Our starting design is a 78-residue minibinder with two helices, set against a BspA family leucine-rich repeat surface protein from Helicobacter. Every structure and outcome we will discuss is a model's prediction, with no experimental test behind it.

Here is the target, which may be one domain of the full protein: MKVTKKHIPKSNEELKALLEDTSMHLGGIDISAITDLSQVFAGSTRENFEGLETWDVSHVINMYGIFANATCLNHDISNWDVSRVEDMSDMFAGCDNLTAYPRWYRAWG

And here is the starting binder: QSPRERLIARLKRFLRRTRRRLRESQAQLQAAQRRLAGSSSGRDRRRARRKIIMFRQFIRHHTRRIAMLERMIAFLEA

The predicted pose of the binder on its target:
């Protein structure tokens, strides 16, 4: 199912505020203006991550702790282009339900 | 610059970044502790407690990484 992008947050803080609604489909979020995804799902109780795979992260620089303690995360984001990411340290810290890391994951950051 | 010198420089960049992340995590822990102390709702207190646990874990991870990076740099510079 295609989801139209309805939200265009302009900052890490705006995105965090938007994500407080844990029932909203993530495919409706256009993150093209965001280079800093640090901690945006940190400690999230969200159970459904559908649409996360549609995020274009090719310009993102910072993914520090993006999913830290997102205990229900088990979603395939292998398609993400992380070539510009400079810090992915702790991005999956405390993700107790995650069954496999993406192949591009660098544990040291 | 030699391969060894490039590695040392990279490790020093990681060390500086990790020290910054440690300071950030310490500040986030203190903020969560203040929020817990000032919260009147059970939902707000539970959220603050989850953050305290998470940021203590971050502090432990950053502290271990700093020690390892310092050791690696010292070995390569000896």
């Amino acid at each position: 199912m295609k989801v139209t992008k309805k939200h265009i947050p302009k900052s890490n803080e705006e995105l965090k505020a938007l994500l407080e609604d844990t029932s909203m489909h993530l495919g409706g979020i256009d993150i093209s203006a965001i280079t800093d995804l640090s901690q945006v799902f940190a400690g999230s109780t969200r159970e459904n991550f559908e649409g996360l795979e549609t995020w274009d992260v090719s310009h993102v620089i910072n993914m520090y702790g993006i999913f830290a303690n997102a205990t229900c995360l088990n979603h395939d984001i292998s398609n993400w282009d992380v070539s510009r990411v400079e810090d992915m340290s702790d991005m999956f810290a405390g993700c107790d339900n995650l069954t496999a890391y993406p192949r591009w994951y660098r544990a040291w950051g | 610059q030699s391969p060894r010198e490039r590695l040392i420089a990279r490790l020093k960049r990681f060390l500086r970044r990790t020290r910054r992340r440690l300071r950030e995590s310490q500040a986030q822990l203190q903020a969560a502790q203040r929020r817990l102390a000032g919260s009147s709702s059970g939902r707000d207190r539970r959220r603050a407690r989850r953050k305290i646990i998470m940021f203590r874990q971050f502090i432990r991870h950053h502290t271990r990484r700093i020690a390892m990076l310092e050791r690696m740099i010292a070995f390569l510079e000896a």

The binder lies mostly across loops. From its first helix, R17 and R21 form salt bridges with the target's D87, and Q28 hydrogen-bonds to the target's Q39. From its second, M54 and F58 cover a patch around the target's A42 and A68, H62 meets Y64, H61 and R65 reach D90, and M68 and L69 rest against W108.

Swaps are always in the binder, and each round is compared with the baseline, the best design so far.

## Round 1: R17L/E70K

We begin with R17L/E70K, and the modelled interface deteriorates sharply. On the first helix, leucine still touches the target's D87, but cannot reproduce arginine's salt bridge or its hydrogen bond to the E86 backbone. Position 70 has no lasting contact either way. The lost polar bonds are a plausible cause, though the swaps are not separated.

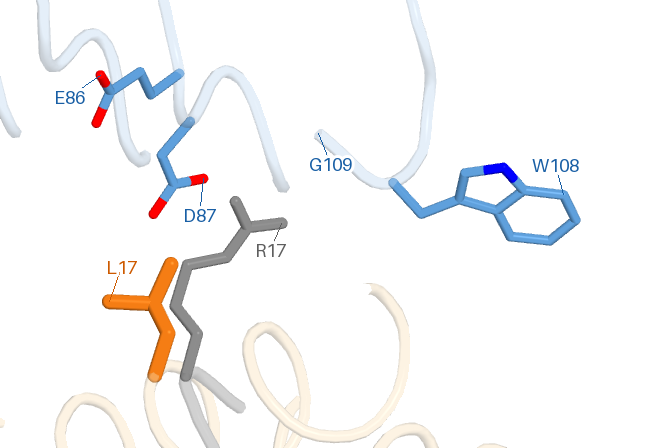
R17L near the target's E86, D87, W108 and G109, with the old side chain gray, the new one orange and target residues blue. Each close-up shows one of several predicted models, with close polar atoms joined by dashes; the discussion ignores those that don't recur across predictions.

## Round 2: M54A

With M54A alone, the modelled interface deteriorates badly, and the binder can no longer be placed reliably. Methionine reaches from the second helix to the target's A42, G43 and N69. Such small residues leave room for a long, flexible side chain, and alanine is probably too short to fill it.

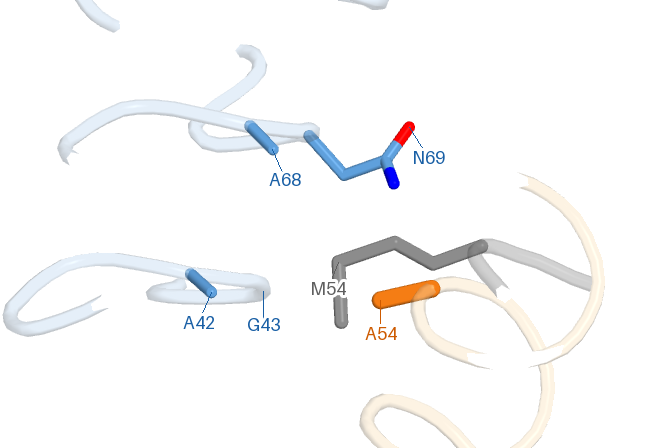
M54A beside the target's A42, G43, A68 and N69.

## Round 3: R21H

Next is R21H, which improves the modelled interface. This first-helix position stays against the target's Y64, while its salt bridge to D87 becomes a hydrogen bond. A compact ring may suit the space better than a long, mobile arginine, serving both the aromatic neighbor and the acid. H21 enters the baseline.

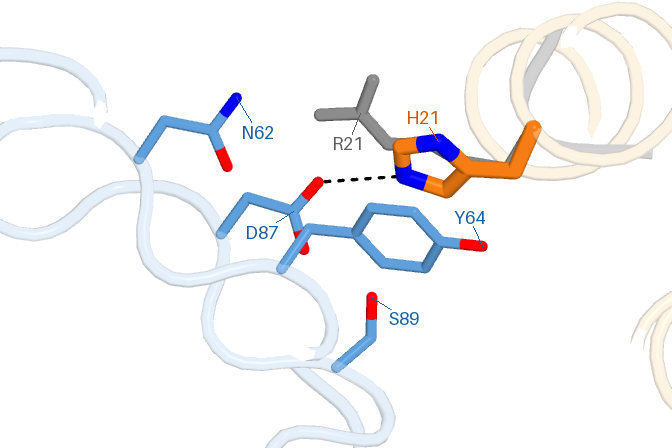
R21H among the target's N62, Y64, D87 and S89.

## Round 4: F14W/F58W/H61D

The modelled interface improves under F14W/F58W/H61D. On the second helix, F58 lies against the target's A68; tryptophan also covers Q39 and A42 and hydrogen-bonds to N69. Position 14 stays on the target's W108. D61 gives up histidine's hydrogen bond to D90, and the binder's R47 and Q57 lose their bonds to E20 and N69, respectively.

The broad indole ring at 58 is a tempting explanation, but no swap is isolated. All three carry forward.

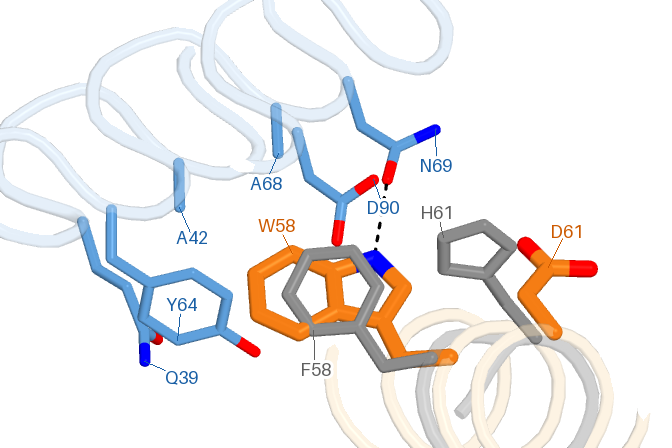
F58W and H61D with the target's Q39, A42, Y64, A68, N69 and D90.

## Round 5: R10W/H62I

R10W/H62I makes the modelled interface deteriorate steeply. The binder's H62 both leans on the target's Y64 and hydrogen-bonds to it, whereas isoleucine, with no ring or polar group, only grazes it. W10 loses arginine's faint contact with the target's W108. Other contacts rearrange, with the binder's Q28 and W58 both letting go of Q39. The weakened hold on Y64 may be part of the cost.

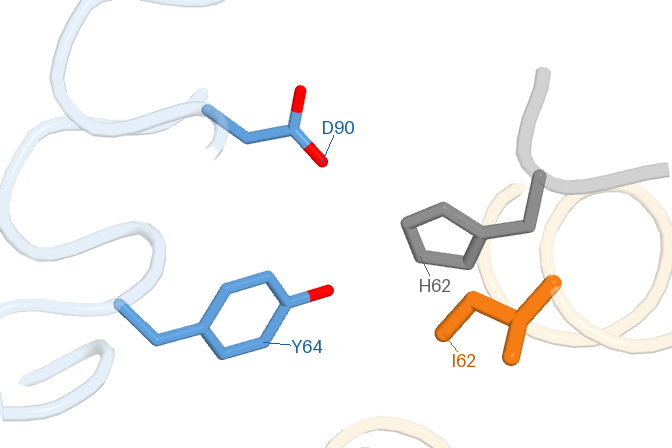
H62I beside the target's Y64 and D90.

## Round 6: R10Q/R17H/Q28Y

Now we try R10Q/R17H/Q28Y along the first helix. The modelled interface deteriorates severely, leaving no trustworthy placement. In the baseline, R10 brushes the target's W108, R17 bonds to D87 and the W108 backbone, and Q28 hydrogen-bonds to Q39. Shorter histidine and bulkier tyrosine may not preserve those bonds, but we have no dependable new contacts to check.

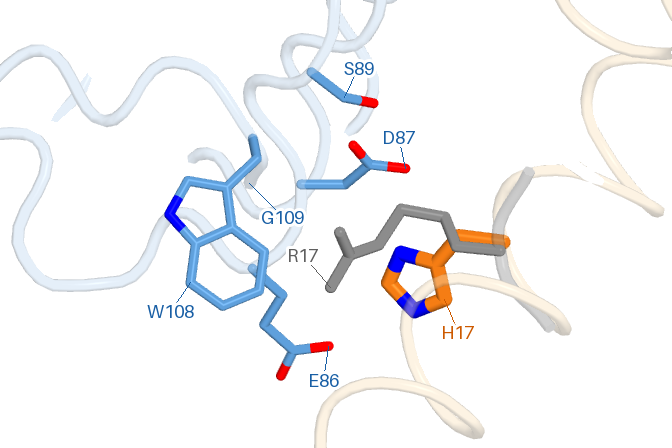
R17H near the target's E86, D87, S89, W108 and G109.

## Round 7: Q28R/R45A/H62F

For Q28R/R45A/H62F, the modelled interface deteriorates heavily, and the binder's position is uncertain. R45 has no regular partner, so suspicion falls on the other two swaps. Q28R alters the binder's link to the target's Q39, and phenylalanine at 62 keeps a ring but lacks the nitrogens to hydrogen-bond with Y64.

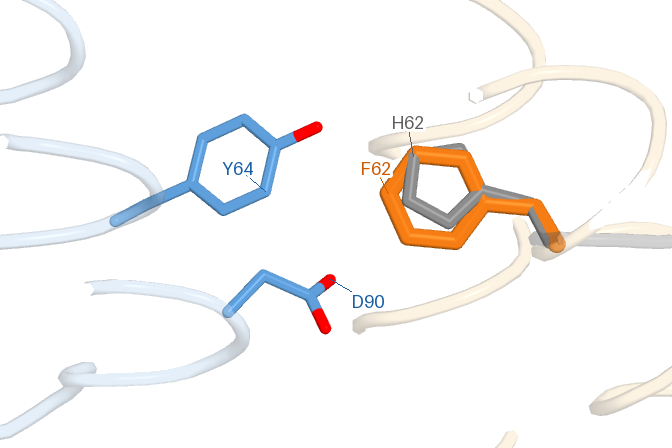
H62F, laid onto the earlier design's pose, with the target's Y64 and D90.

## Round 8: R10Y/R20L/E24D

After R10Y/R20L/E24D, all on the first helix, the modelled interface deteriorates. Y10 makes fuller contact with the target's W108, and D24 retains glutamate's hydrogen bond to Q39. However, L20 loses arginine's light touch on D87, and the binder's R17 loses its bond to the W108 backbone. Removing positive charge near the target's acids may outweigh the aromatic contact.

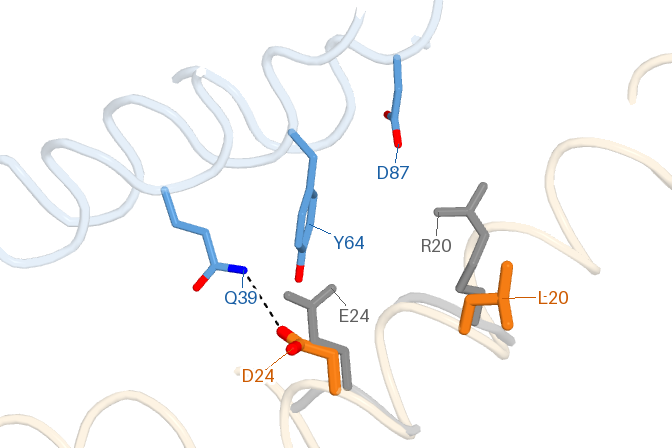
E24D and R20L with the target's Q39, Y64 and D87.

## Round 9: R65M

A single swap on the second helix, R65M, and the modelled interface deteriorates sharply. Arginine forms a salt bridge with the target's D90, while methionine finds no stable partner. It offers much of the length and none of the charge, which suggests that arginine's charged tip is what matters.

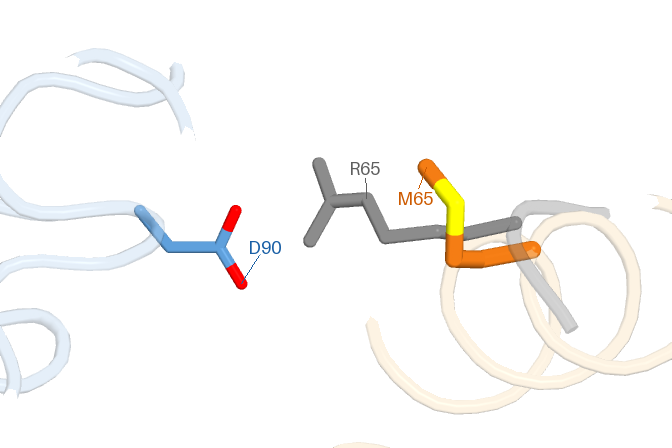
R65M beside the target's D90.

## Round 10: H21R/R65K

H21R/R65K brings a large deterioration in the modelled interface. R21 regains its salt bridge with the target's D87 and stays on Y64, undoing the favorable swap of round 3. K65 loses the bridge to D90 and merely skims W108, and a regained bridge from the binder's R47 to E20 does not compensate. Lysine may lack arginine's reach and forked geometry, though both swaps could contribute.

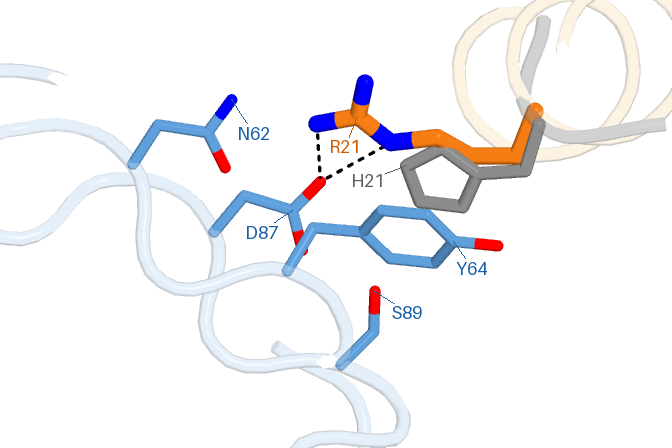
H21R among the target's N62, Y64, D87 and S89.

## Round 11: W14Y/R17L

With W14Y/R17L, the modelled interface improves. Y14 stays against the target's W108. L17 keeps contact with D87 but gives up arginine's salt bridge and its bond to the W108 backbone. Meanwhile, the binder's L7, R10 and L11 settle onto W108, so perhaps the smaller side chains let the first helix close around that ring.

Both swaps join the baseline. Remember that R17L also appears in round 1, with a different companion and background: a combined result is no verdict on one swap.

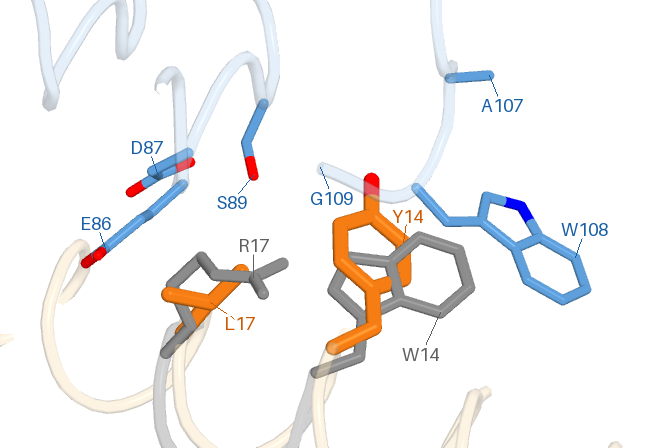
R17L and W14Y with the target's E86, D87, S89, A107, W108 and G109.

## Round 12: R20Y/H21M/E24I

The modelled interface deteriorates drastically with R20Y/H21M/E24I, and no reliable pose emerges. In this baseline, R20 forms a salt bridge with the target's D87, H21 hydrogen-bonds to D87 and rests on Y64, and E24 grazes Y64. Replacing both of D87's polar partners probably leaves that acid poorly accommodated.

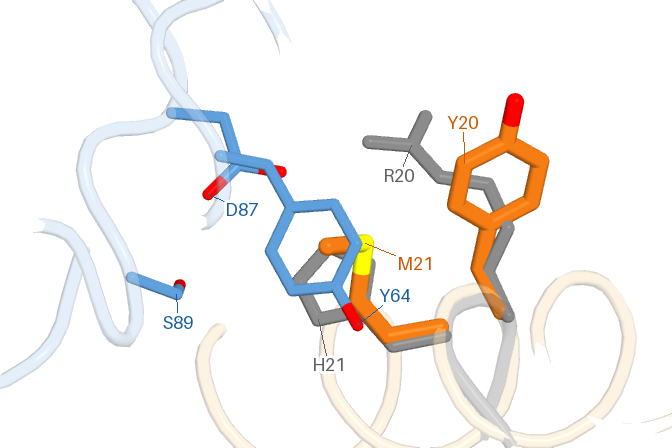
H21M and R20Y, laid onto the earlier design's pose, with the target's Y64, D87 and S89.

## Round 13: R13K/R43F/H62G

Under R13K/R43F/H62G, the modelled interface deteriorates greatly, again without a dependable placement. The baseline's R13 hydrogen-bonds to the target's E86 backbone, R43 lightly touches E20, and H62 engages Y64. Glycine removes that last side chain entirely and tends to loosen a helix, but we cannot apportion the blame.

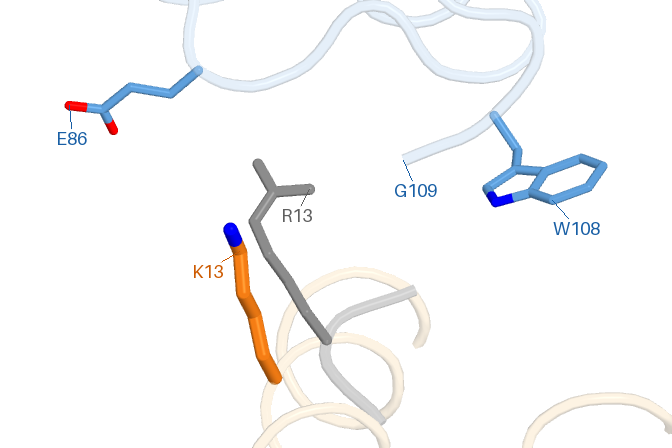
R13K near the target's E86, W108 and G109.

## Round 14: R13A

Take R13A by itself, and the modelled interface deteriorates steeply. Alanine cannot make the hydrogen bond to the target's E86 backbone. The binder's L7 and R10 also leave W108, and H62 no longer nestles against Y64, although R47 gains contact with E20. R13 appears to hold the first helix in place for its neighbors.

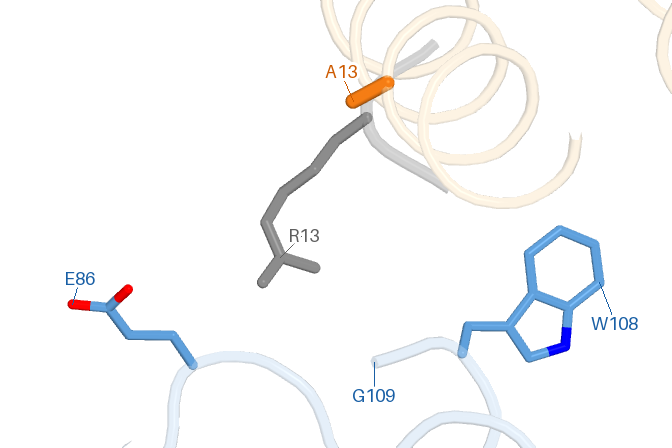
R13A near the target's E86, W108 and G109.

## Round 15: R43K/F55Y/R65D

R43K/F55Y/R65D, all on the second helix, makes the modelled interface deteriorate severely. Y55 turns a glancing contact with the target's Q39 into a hydrogen bond, and the binder's K51 gains one to the A42 backbone. But K43 drifts from E20, D65 loses the bridge to D90, and the binder's L7, R10 and L11 come off W108. An acid at 65 would be expected to repel D90, which may outweigh the new bonds.

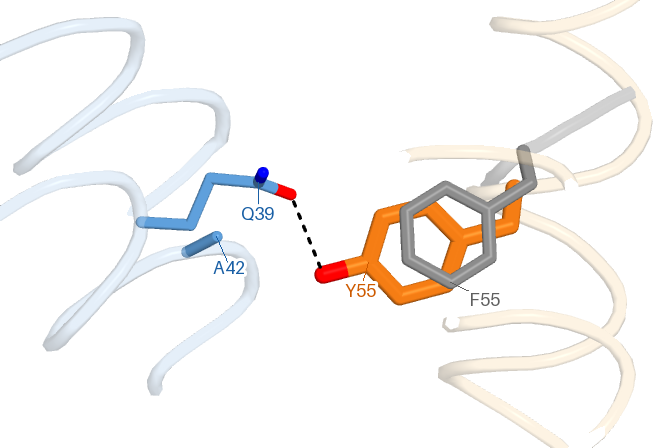
F55Y beside the target's Q39 and A42.

## Round 16: L7F

L7F leaves the modelled interface essentially unchanged. Phenylalanine lies against the target's W108 as leucine does, while the binder's R10 loses contact with it. Either hydrophobic side chain seems adequate here, and the baseline keeps leucine.

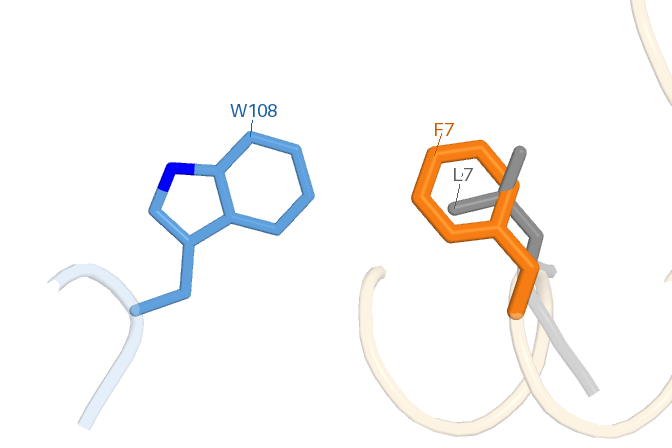
L7F beside the target's W108.

## Round 17: L11M/E24I/R65N

With L11M/E24I/R65N, the modelled interface deteriorates sharply. The binder shifts: I24 now lies against the target's S38, Q39 and Y64, and the binder's Q28 gains contacts nearby. Yet N65 loses D90, the binder's M11, L7 and R10 leave W108, and R13 releases the E86 backbone. The new packing seems a poor trade for those established contacts.

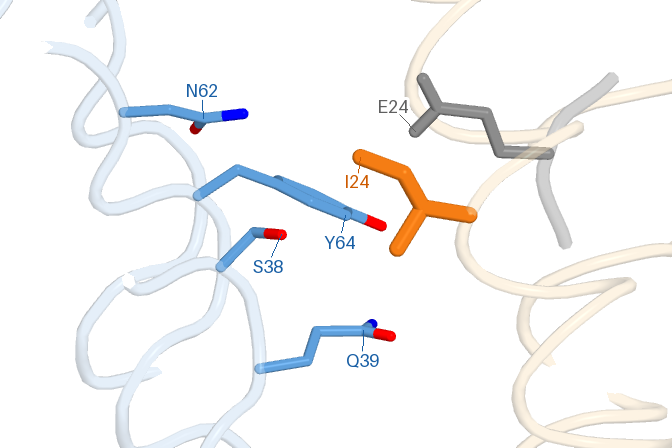
E24I among the target's S38, Q39, N62 and Y64.

## Round 18: Y14F/R23V

The modelled interface holds about level under Y14F/R23V. F14 still rests on the target's W108, suggesting that tyrosine's hydroxyl is dispensable. Position 23 stays out of the interface, and the binder's H62 loses its packing with Y64. The baseline stands.

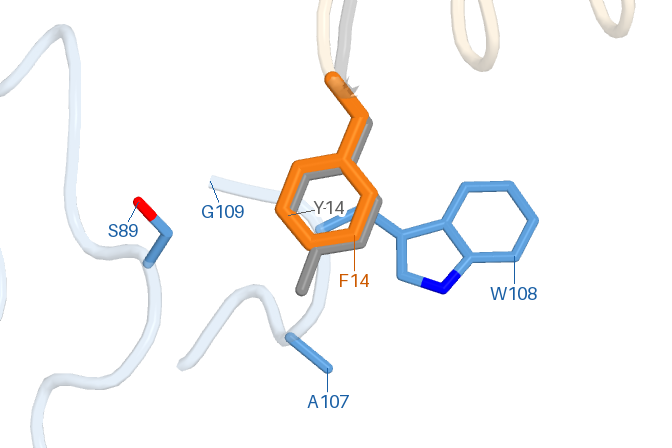
Y14F with the target's S89, A107, W108 and G109.

## What this target wants

The best design overall comes from round 11 and carries F14Y/R17L/R21H/F58W/H61D relative to the start. Its modelled interface is greatly improved and is predicted with confidence.

Here is its sequence: QSPRERLIARLKRYLRLTRRHLRESQAQLQAAQRRLAGSSSGRDRRRARRKIIMFRQWIRDHTRRIAMLERMIAFLEA

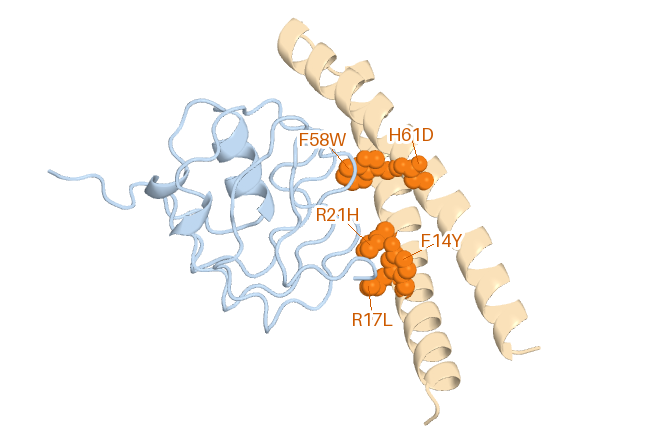
The whole final complex, with the target pale blue, the binder pale orange and side chains that differ from the start as orange spheres.

The predictions favor a binder that surrounds the target's W108 with L7, R10, L11 and an aromatic ring at 14. Over the patch around the target's A42 and N69, they favor a long hydrophobic side chain at 54, with tryptophan at 58 present in the best combination.

They also favor specific polar partners: R13 for the target's E86 backbone, R20 and H21 for D87, and R65 for D90. Histidine suits both 21 and 62, where it can lie against the target's Y64 and also hydrogen-bond. The binder's Q28 and R47 add links to Q39 and E20, though neither is tested alone.

The swaps to avoid, on these predictions, are those that trim 13 or 54 to alanine, strip D87 of its polar partners, or replace R65 or H62, although H62 only ever changes alongside other swaps. Extra contacts elsewhere do not make up for losing these in any design tried.